The target is a coiled coil domain-containing protein from Gammaproteobacteria.

Target sequence: MSKKQAYEKKLQAQLDEWNADIDKLKAKADAATADKQLEYYKKIEELQSMQDNANKKLTELKKAGDDAWEDIKVGIDSAWDSLGSAFKSATSRFK

Starting nanobody, numbered sequentially along the chain: QVQLVETGGGSVQAGDSLTLSCAASERITRSHILGWYRQVPGKEREPVAALFPRYDKTNYADSVEGRFTISRDNAKNTMYLRMSSLKPEDTAVYYCAAYKYSPETGEYEYWGQGTQVTVSS

Folding the sequences together gives this model.
């Protein structure tokens, strides 16, 4: 397994974990009162949009050659860091 | 840059039905959250109905549950609010809204200019 493939696998595993977290947040939102449900689904849509963007970046990484992938790594690391922070914030707000 | 235009408002009698339309200038995608709001003079705008296309889910204010239905037609790029069993307390200016989040540019919230609904007893 190349360094690139190991990095890809780590990134994918994190996305899978966050997808499961979205499902948990949806369950909390569905149990909430009508006014809270709207607030919660706005946040869930924010997280989902960030996940969609992260999936696009992972696809770009998989297409990048072994010589070129480190050029895009900084942007990918930044996107994953932002997404992790967003999930931490959402988890605390949903109680 | 999405422009939203409401149509279908008017004056009706209590018990009547009325359907509001909201046409969008740009394509509404599954990542948008769609909604109808209403405002009575001197009060804050309040949510009436919301549609979450990604999840095929709708949400209604308690005061309109069972009487109002939010929907959309993707081919026409239009959302609707079907209002039945109208009451005088439903009298308000009705606004359609669309919300989207972009990771690169943040939150976008788009509003129509509103359409008046008046329900006489």

All structures and binding outcomes here are computed predictions, not assay measurements.

## Candidate 1

The binder takes proline in place of Phe52 and arginine in place of Tyr55 in CDR2, plus valine in place of Pro103 in CDR3. On the target, Phe52 touches Leu38 and Tyr41, while Tyr55 touches Lys26, Tyr41 and Ile44 and hydrogen-bonds to Glu45. Pro103 rests on target Ser49, Met50 and Asn53.

Relative to the starting design, these substitutions seem to strongly disfavor complex formation. No reliable pose emerges, though losing both rings around target Tyr41 is a plausible cause.

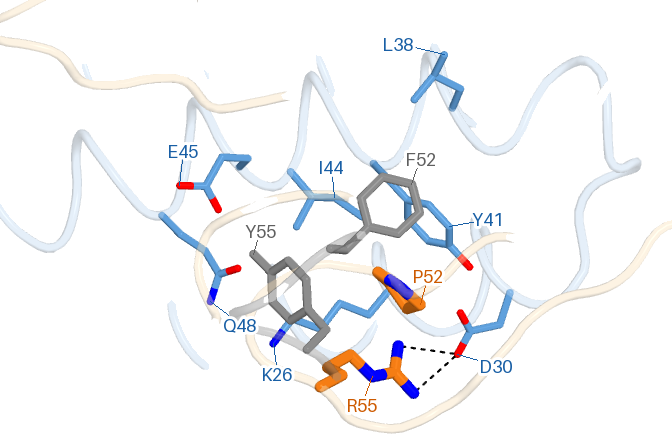
Arginine in place of Tyr55 and proline in place of Phe52 near target Leu38, Tyr41 and Ile44, with old side chains gray, new ones orange and target residues blue. Here and below, any dashes link polar atoms that lie close in one sampled model; the text goes by what most predictions agree on, which may be fewer bonds.

## Candidate 2

This candidate has histidine in place of Arg30, leucine in place of Ser31 and histidine in place of Arg54. The first two, in CDR1, hardly meet the target, whereas Arg54 lies against its Gln48 and forms salt bridges with Glu45 and Asp52.

Versus the starting design, the variant is probably a far weaker binder. Its placement is uncertain, but the shorter, mostly neutral histidine presumably cannot replace those salt bridges.

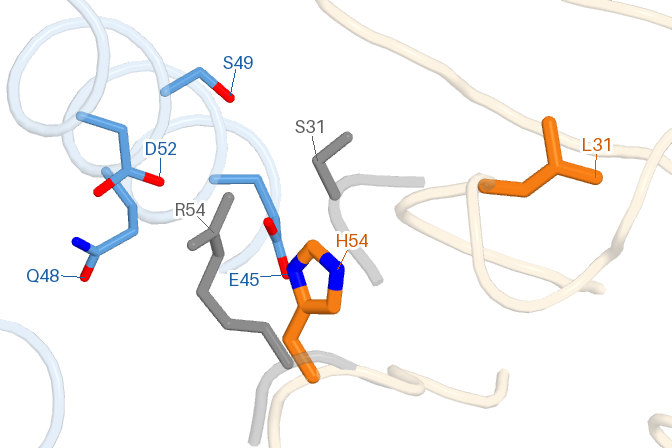
Histidine in place of Arg54 and leucine in place of Ser31, near target Glu45 and Asp52.

## Candidate 3

The substitutions are asparagine in place of Ser31, tryptophan in place of Tyr99 and phenylalanine in place of Tyr101. Ser31 grazes target Glu45. In CDR3, Tyr99 touches target Lys42, and Tyr101 covers Glu46 and Met50, its backbone hydrogen-bonding to Ser49.

The predicted result is a gain in affinity, and all three carry forward as the running best. Trp99 spreads across target Lys42, Glu45 and Glu46, Phe101 still covers Glu46 and Met50, and Asn31 stays peripheral. The larger ring at 99 may bury more surface, though its contribution is not isolated.

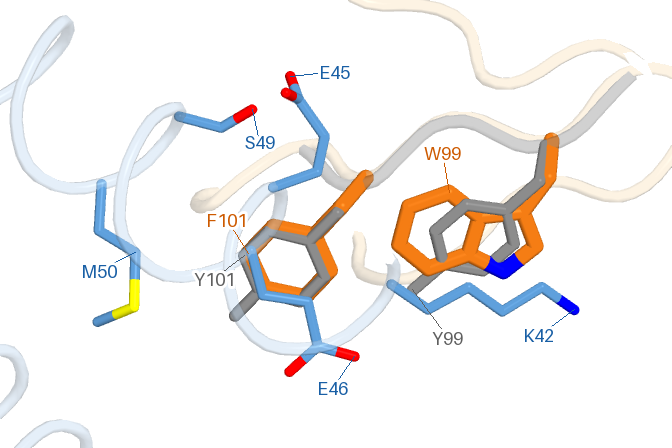
Phenylalanine in place of Tyr101 and tryptophan in place of Tyr99, near target Lys42, Glu46 and Met50.

## Candidate 4

Next come tyrosine in place of Ile33, asparagine in place of Arg54 and lysine in place of Phe101. Ile33 contacts target Lys42 and Glu45, Arg54 pairs with Glu45 and Asp52, and Phe101 covers Glu46 and Met50.

Relative to the running best, the set seems to heavily disfavor complex formation. No dependable pose is available, so the lost charge at 54, crowding at 33 and the missing ring at 101 are all possible causes.

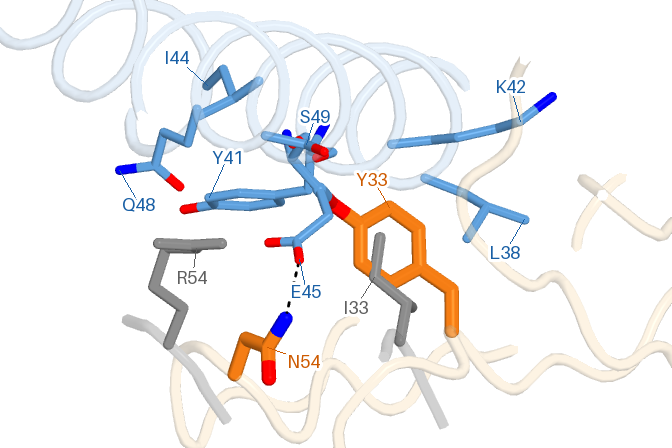
Tyrosine in place of Ile33 and asparagine in place of Arg54, near target Lys42, Glu45 and Gln48.

## Candidate 5

The binder takes leucine in place of Tyr55, glycine in place of Asp56 and aspartate in place of Glu104. Only Tyr55 has steady target contacts, with Lys26, Tyr41, Ile44 and Glu45.

Versus the running best, this variant is probably the stronger binder, and it takes over. Leu55 keeps target Tyr41 and Ile44, while binder Asn59 gains Leu38 and Arg54 hydrogen-bonds to the Gln48 backbone. Leucine may fit this hydrophobic patch more neatly, or Gly56, which touches nothing, may relax the loop.

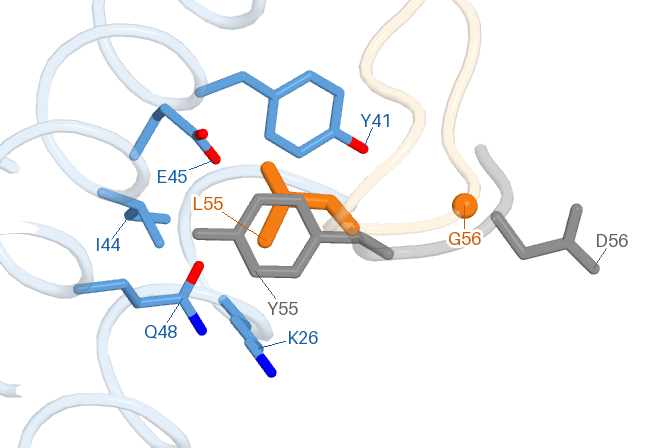
Leucine in place of Tyr55 and glycine in place of Asp56, near target Tyr41 and Ile44.

## Candidate 6

This candidate has valine in place of Ile33, arginine in place of Lys57 and aspartate in place of Ser102. Ile33 touches target Lys42 and Glu45, Lys57 pairs with Asp30 and leans on Tyr41, and Ser102 has no steady partner.

The prediction is a gain in affinity, making this the running best. Arg57 keeps both of lysine's partners, Val33 touches only target Glu45, and Asp102 stays free. Binder Arg54 shifts its hydrogen bond from the Gln48 backbone to that of Glu45. Arginine's flat, charged end may suit the Asp30 and Tyr41 site, but the contacts do not clearly explain the gain.

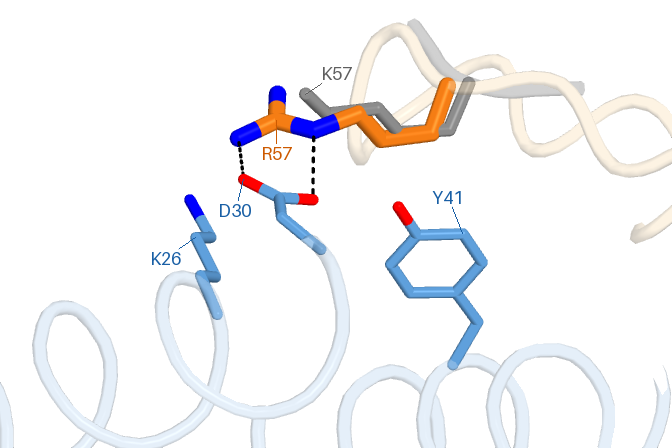
Arginine in place of Lys57, near target Asp30 and Tyr41.

## Candidate 7

The substitutions are glutamine in place of Arg54, leucine in place of Asn59 and histidine in place of Phe101. Arg54 bonds to target Glu45, Ser49 and Asp52, Asn59 hydrogen-bonds to Gln37 and the Ala34 backbone, and Phe101 covers Glu46 and Met50.

Relative to the running best, they seem to strongly disfavor complex formation. Gln54 keeps only target Gln48, Leu59 packs without hydrogen bonds, and His101 loses Met50. Stripping the polar anchors from CDR2 is a likely cause.

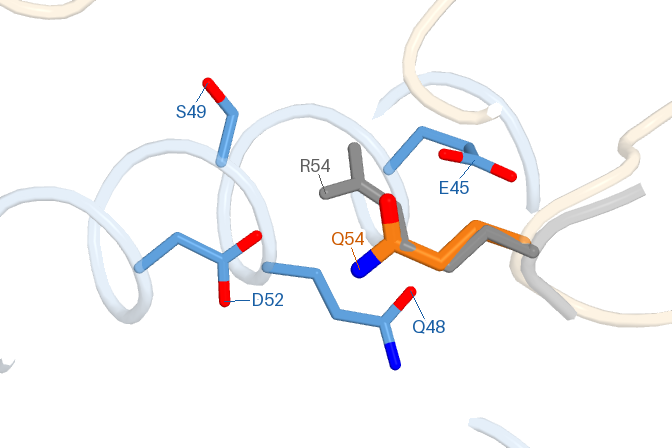
Glutamine in place of Arg54, near target Glu45, Gln48 and Asp52.

## Candidate 8

Here the binder has lysine in place of Asn31, lysine in place of Arg57 and aspartate in place of Phe101. Asn31 brushes target Glu45, Arg57 meets Asp30 and Tyr41, and Phe101 covers Glu46 and Met50.

Versus the running best, the variant is probably the weaker binder. Lys57 keeps its partners and Lys31 pairs with target Asp52, but binder Arg54 loses its Glu45 salt bridge. Asp101 gives up target Met50 and sits beside Glu46, where repulsion may outweigh the new ion pair.

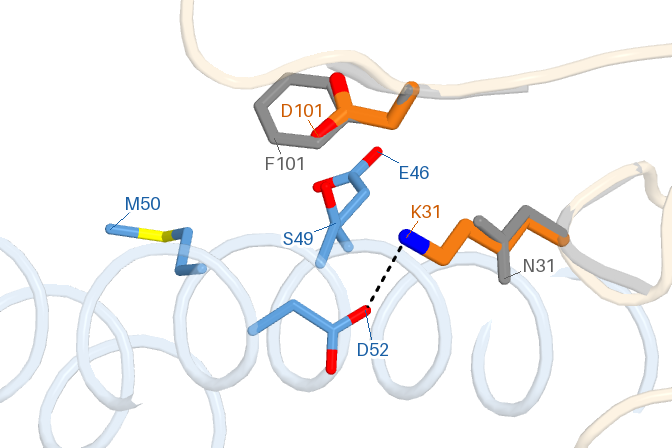
Aspartate in place of Phe101 and lysine in place of Asn31, near target Glu46, Met50 and Asp52.

## Candidate 9

This candidate has tyrosine in place of Leu55, lysine in place of Arg57 and valine in place of Lys100. Leu55 touches target Tyr41, Ile44 and Glu45, Arg57 meets Asp30 and Tyr41, and Lys100 has no steady contact.

The computed outcome is a loss in affinity. Tyr55 reaches target Lys26 but leaves Glu45, and binder Phe52 loses Lys42 and Glu45. Lys57 keeps its partners and Val100 touches nothing. Restoring the original residues at 55 and 57 may seat CDR2 less closely.

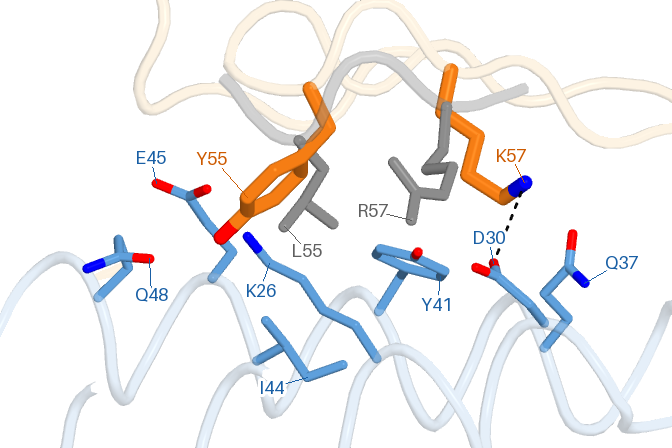
Tyrosine in place of Leu55 and lysine in place of Arg57, near target Lys26, Asp30 and Tyr41.

## Candidate 10

The binder takes alanine in place of Val33, methionine in place of Leu55 and tyrosine in place of Trp99. On the target, Val33 touches Glu45, Leu55 touches Tyr41, Ile44 and Glu45, and Trp99 touches Lys42 and Glu46.

These substitutions seem to leave complex formation about unaffected, and the running best stays. Met55 matches leucine's contacts, Tyr99 keeps target Lys42 and hydrogen-bonds to Glu46, and Ala33 loses contact. These positions appear to tolerate conservative changes, unless the effects cancel.

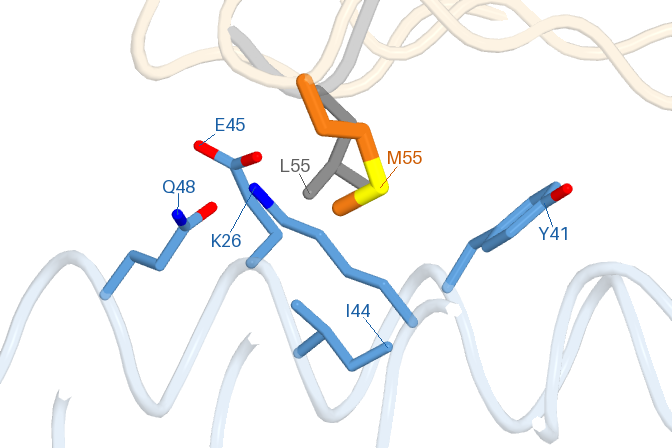
Methionine in place of Leu55, near target Tyr41, Ile44 and Glu45.

## Candidate 11

Next come serine in place of Asn31, proline in place of Arg57 and methionine in place of Pro103. Asn31 grazes target Glu45, Arg57 meets Asp30 and Tyr41, and Pro103 rests on Ser49, Met50 and Asn53.

Versus the running best, this is probably a much weaker binder. Ser31 and Pro57 make no steady contact, and Met103 trades target Ser49 for Ala79. The missing Asp30 salt bridge likely matters, and moving prolines may distort both loops.

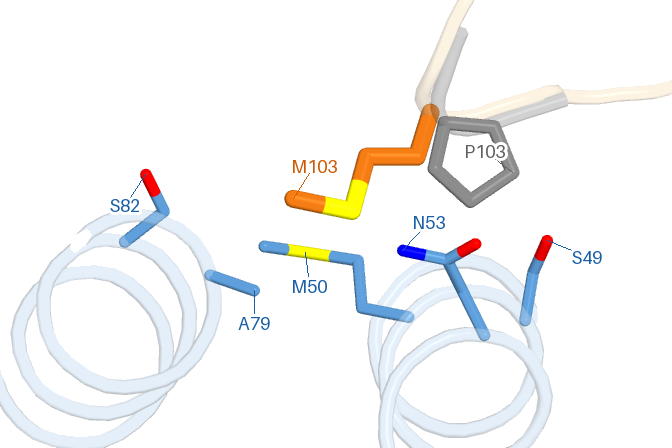
Methionine in place of Pro103, near target Met50, Asn53 and Ala79.

## Candidate 12

The substitutions are serine in place of Leu55, serine in place of Asn59 and alanine in place of Pro103. Leu55 touches target Tyr41, Ile44 and Glu45, Asn59 bonds to Ala34 and Gln37, and Pro103 rests on Ser49, Met50 and Asn53.

The prediction is a large loss in affinity. Ser55 loses contact, Ser59 only skims the target, and Ala103 gives up Ser49. These smaller side chains probably leave the interface underfilled.

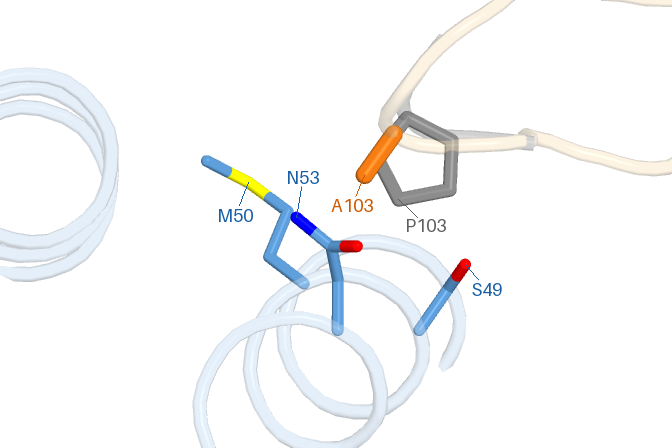
Alanine in place of Pro103, near target Ser49, Met50 and Asn53.

## Candidate 13

This candidate has tyrosine in place of Phe52, tyrosine in place of Asn59 and glutamate in place of Phe101. Phe52 spans target Leu38, Tyr41, Lys42 and Glu45, Asn59 bonds to Ala34 and Gln37, and Phe101 covers Glu46 and Met50.

Relative to the running best, the set seems to sharply disfavor complex formation. Tyr52 loses target Leu38 and Lys42, Tyr59 makes no hydrogen bonds, and Glu101 abandons Met50 while facing Glu46. Poorer packing and charge repulsion could both contribute.

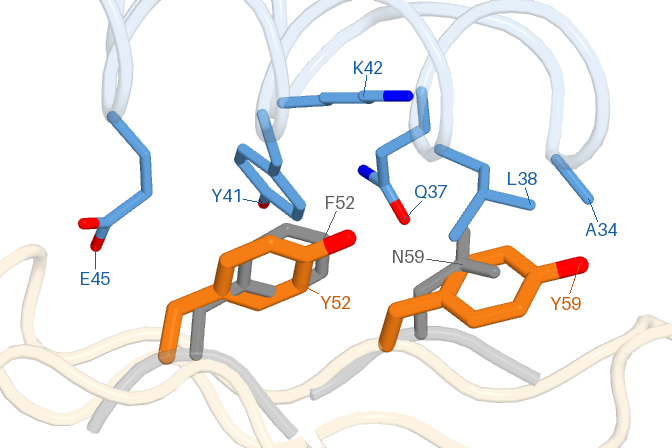
Tyrosine in place of both Phe52 and Asn59, near target Gln37, Leu38 and Tyr41.

## Candidate 14

The binder takes tyrosine in place of Arg57, isoleucine in place of Thr58 and asparagine in place of Phe101. Arg57 meets target Asp30 and Tyr41, Thr58 brushes Gln37 and Tyr41, and Phe101 covers Glu46 and Met50.

Versus the running best, the variant is probably the weaker binder. Tyr57 keeps target Tyr41 and hydrogen-bonds to Gln37, which binder Asn59 releases. Ile58 has no steady partner, and Asn101 retains only the backbone bond to target Ser49. The lost Asp30 salt bridge and Met50 packing plausibly explain the decline.

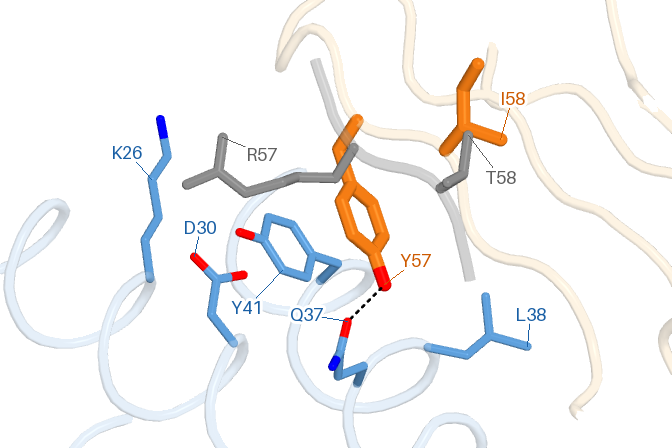
Tyrosine in place of Arg57 and isoleucine in place of Thr58, near target Asp30, Gln37 and Tyr41.

## Candidate 15

Here the binder has leucine in place of Phe52, isoleucine in place of Leu55 and lysine in place of Phe101. Phe52 spans target Leu38, Tyr41, Lys42 and Glu45, Leu55 touches Tyr41, Ile44 and Glu45, and Phe101 covers Glu46 and Met50.

The computed outcome is a steep loss in affinity. Leu52 keeps only target Tyr41, Ile55 adds Lys26, and Lys101 pairs with Glu46 but leaves Met50. A new salt bridge apparently cannot offset the lost aromatic packing.

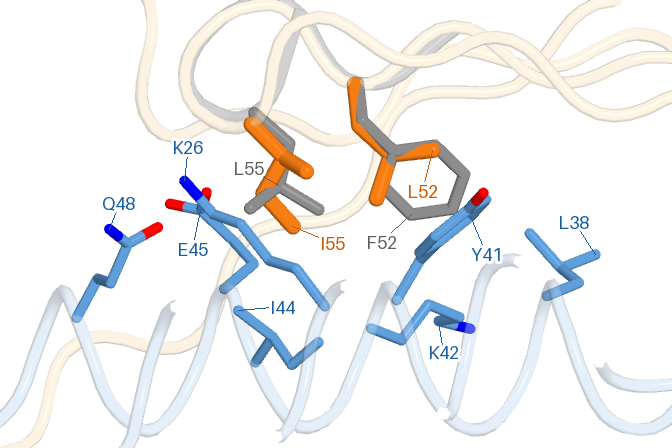
Isoleucine in place of Leu55 and leucine in place of Phe52, near target Leu38, Tyr41 and Ile44.

## Candidate 16

The substitutions are tyrosine in place of Arg54, isoleucine in place of Leu55 and threonine in place of Asn59. Arg54 pairs with target Glu45 and Asp52, Leu55 touches Tyr41, Ile44 and Glu45, and Asn59 bonds to Ala34 and Gln37.

Relative to the running best, they seem to strongly disfavor complex formation. Tyr54 lies along target Glu45, Gln48 and Ser49 without salt bridges, and Thr59 loses asparagine's hydrogen bonds. Ile55 stays on Tyr41 and Ile44. New backbone hydrogen bonds from 54 and 55 apparently do not replace the side-chain anchors.

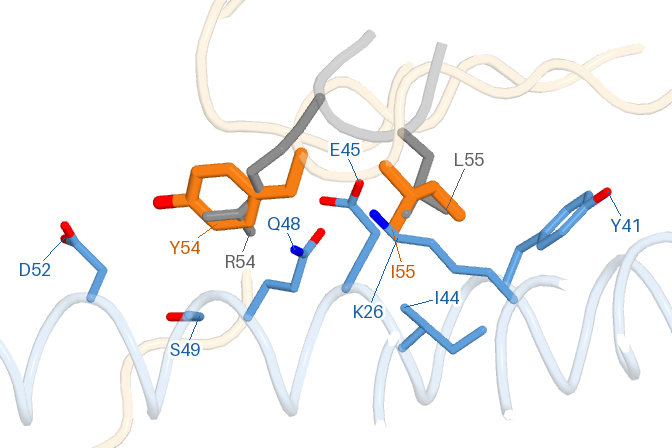
Isoleucine in place of Leu55 and tyrosine in place of Arg54, near target Ile44, Glu45 and Asp52.

## Candidate 17

This candidate has tyrosine in place of Leu55, lysine in place of Arg57 and glutamate in place of Asp104. Leu55 touches target Tyr41, Ile44 and Glu45, Arg57 meets Asp30 and Tyr41, and Asp104 grazes Asn53.

Versus the running best, it is probably a far weaker binder. As in candidate 9, Tyr55 reaches target Lys26 while binder Phe52 loses Lys42 and Glu45, again suggesting a looser CDR2. Glu104 gains a hydrogen bond to target Asn53, so the contacts do not explain the larger drop.

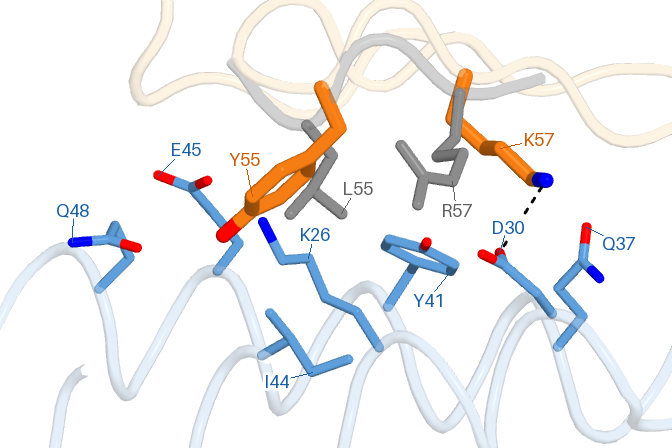
Tyrosine in place of Leu55 and lysine in place of Arg57, near target Asp30, Tyr41 and Glu45.

## What the predictions favor

The best design is candidate 6, which also carries the substitutions of candidates 3 and 5. It has a confidently modelled interface and is predicted to bind far better than the start.

Final sequence: QVQLVETGGGSVQAGDSLTLSCAASERITRNHVLGWYRQVPGKEREPVAALFPRLGRTNYADSVEGRFTISRDNAKNTMYLRMSSLKPEDTAVYYCAAWKFDPDTGEYEYWGQGTQVTVSS

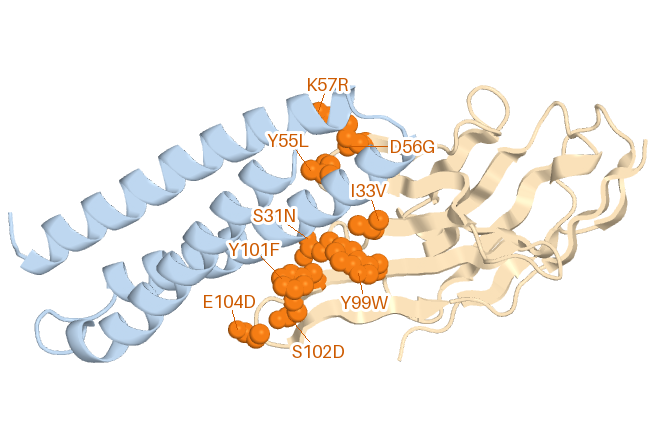
The final complex, with the target pale blue, the binder pale orange and side chains that differ from the start as orange spheres.

Because substitutions come in groups, preferences at single positions are inferences. The predictions favor a CDR2 with a hydrophobic center on the target's helical surface: phenylalanine at 52 against Leu38 and Tyr41, and leucine or perhaps methionine at 55 against Tyr41 and Ile44. Polar anchors surround it, with arginine at 54 for target Glu45 and Asp52, arginine at 57 for Asp30, and asparagine at 59 for Gln37 and the Ala34 backbone.

In CDR3, they favor an aromatic residue at 99 over target Lys42 and Glu46, phenylalanine at 101 over Glu46 and Met50, and proline at 103 against Ser49, Met50 and Asn53.

Every candidate that replaces binder Phe52, Arg54, Asn59 or Pro103 is predicted to bind far more weakly. The predictions also argue against serine or arginine at 55, losing the positive charge at 57, and charged or small polar residues at 101, where target Met50 appears to need hydrophobic cover.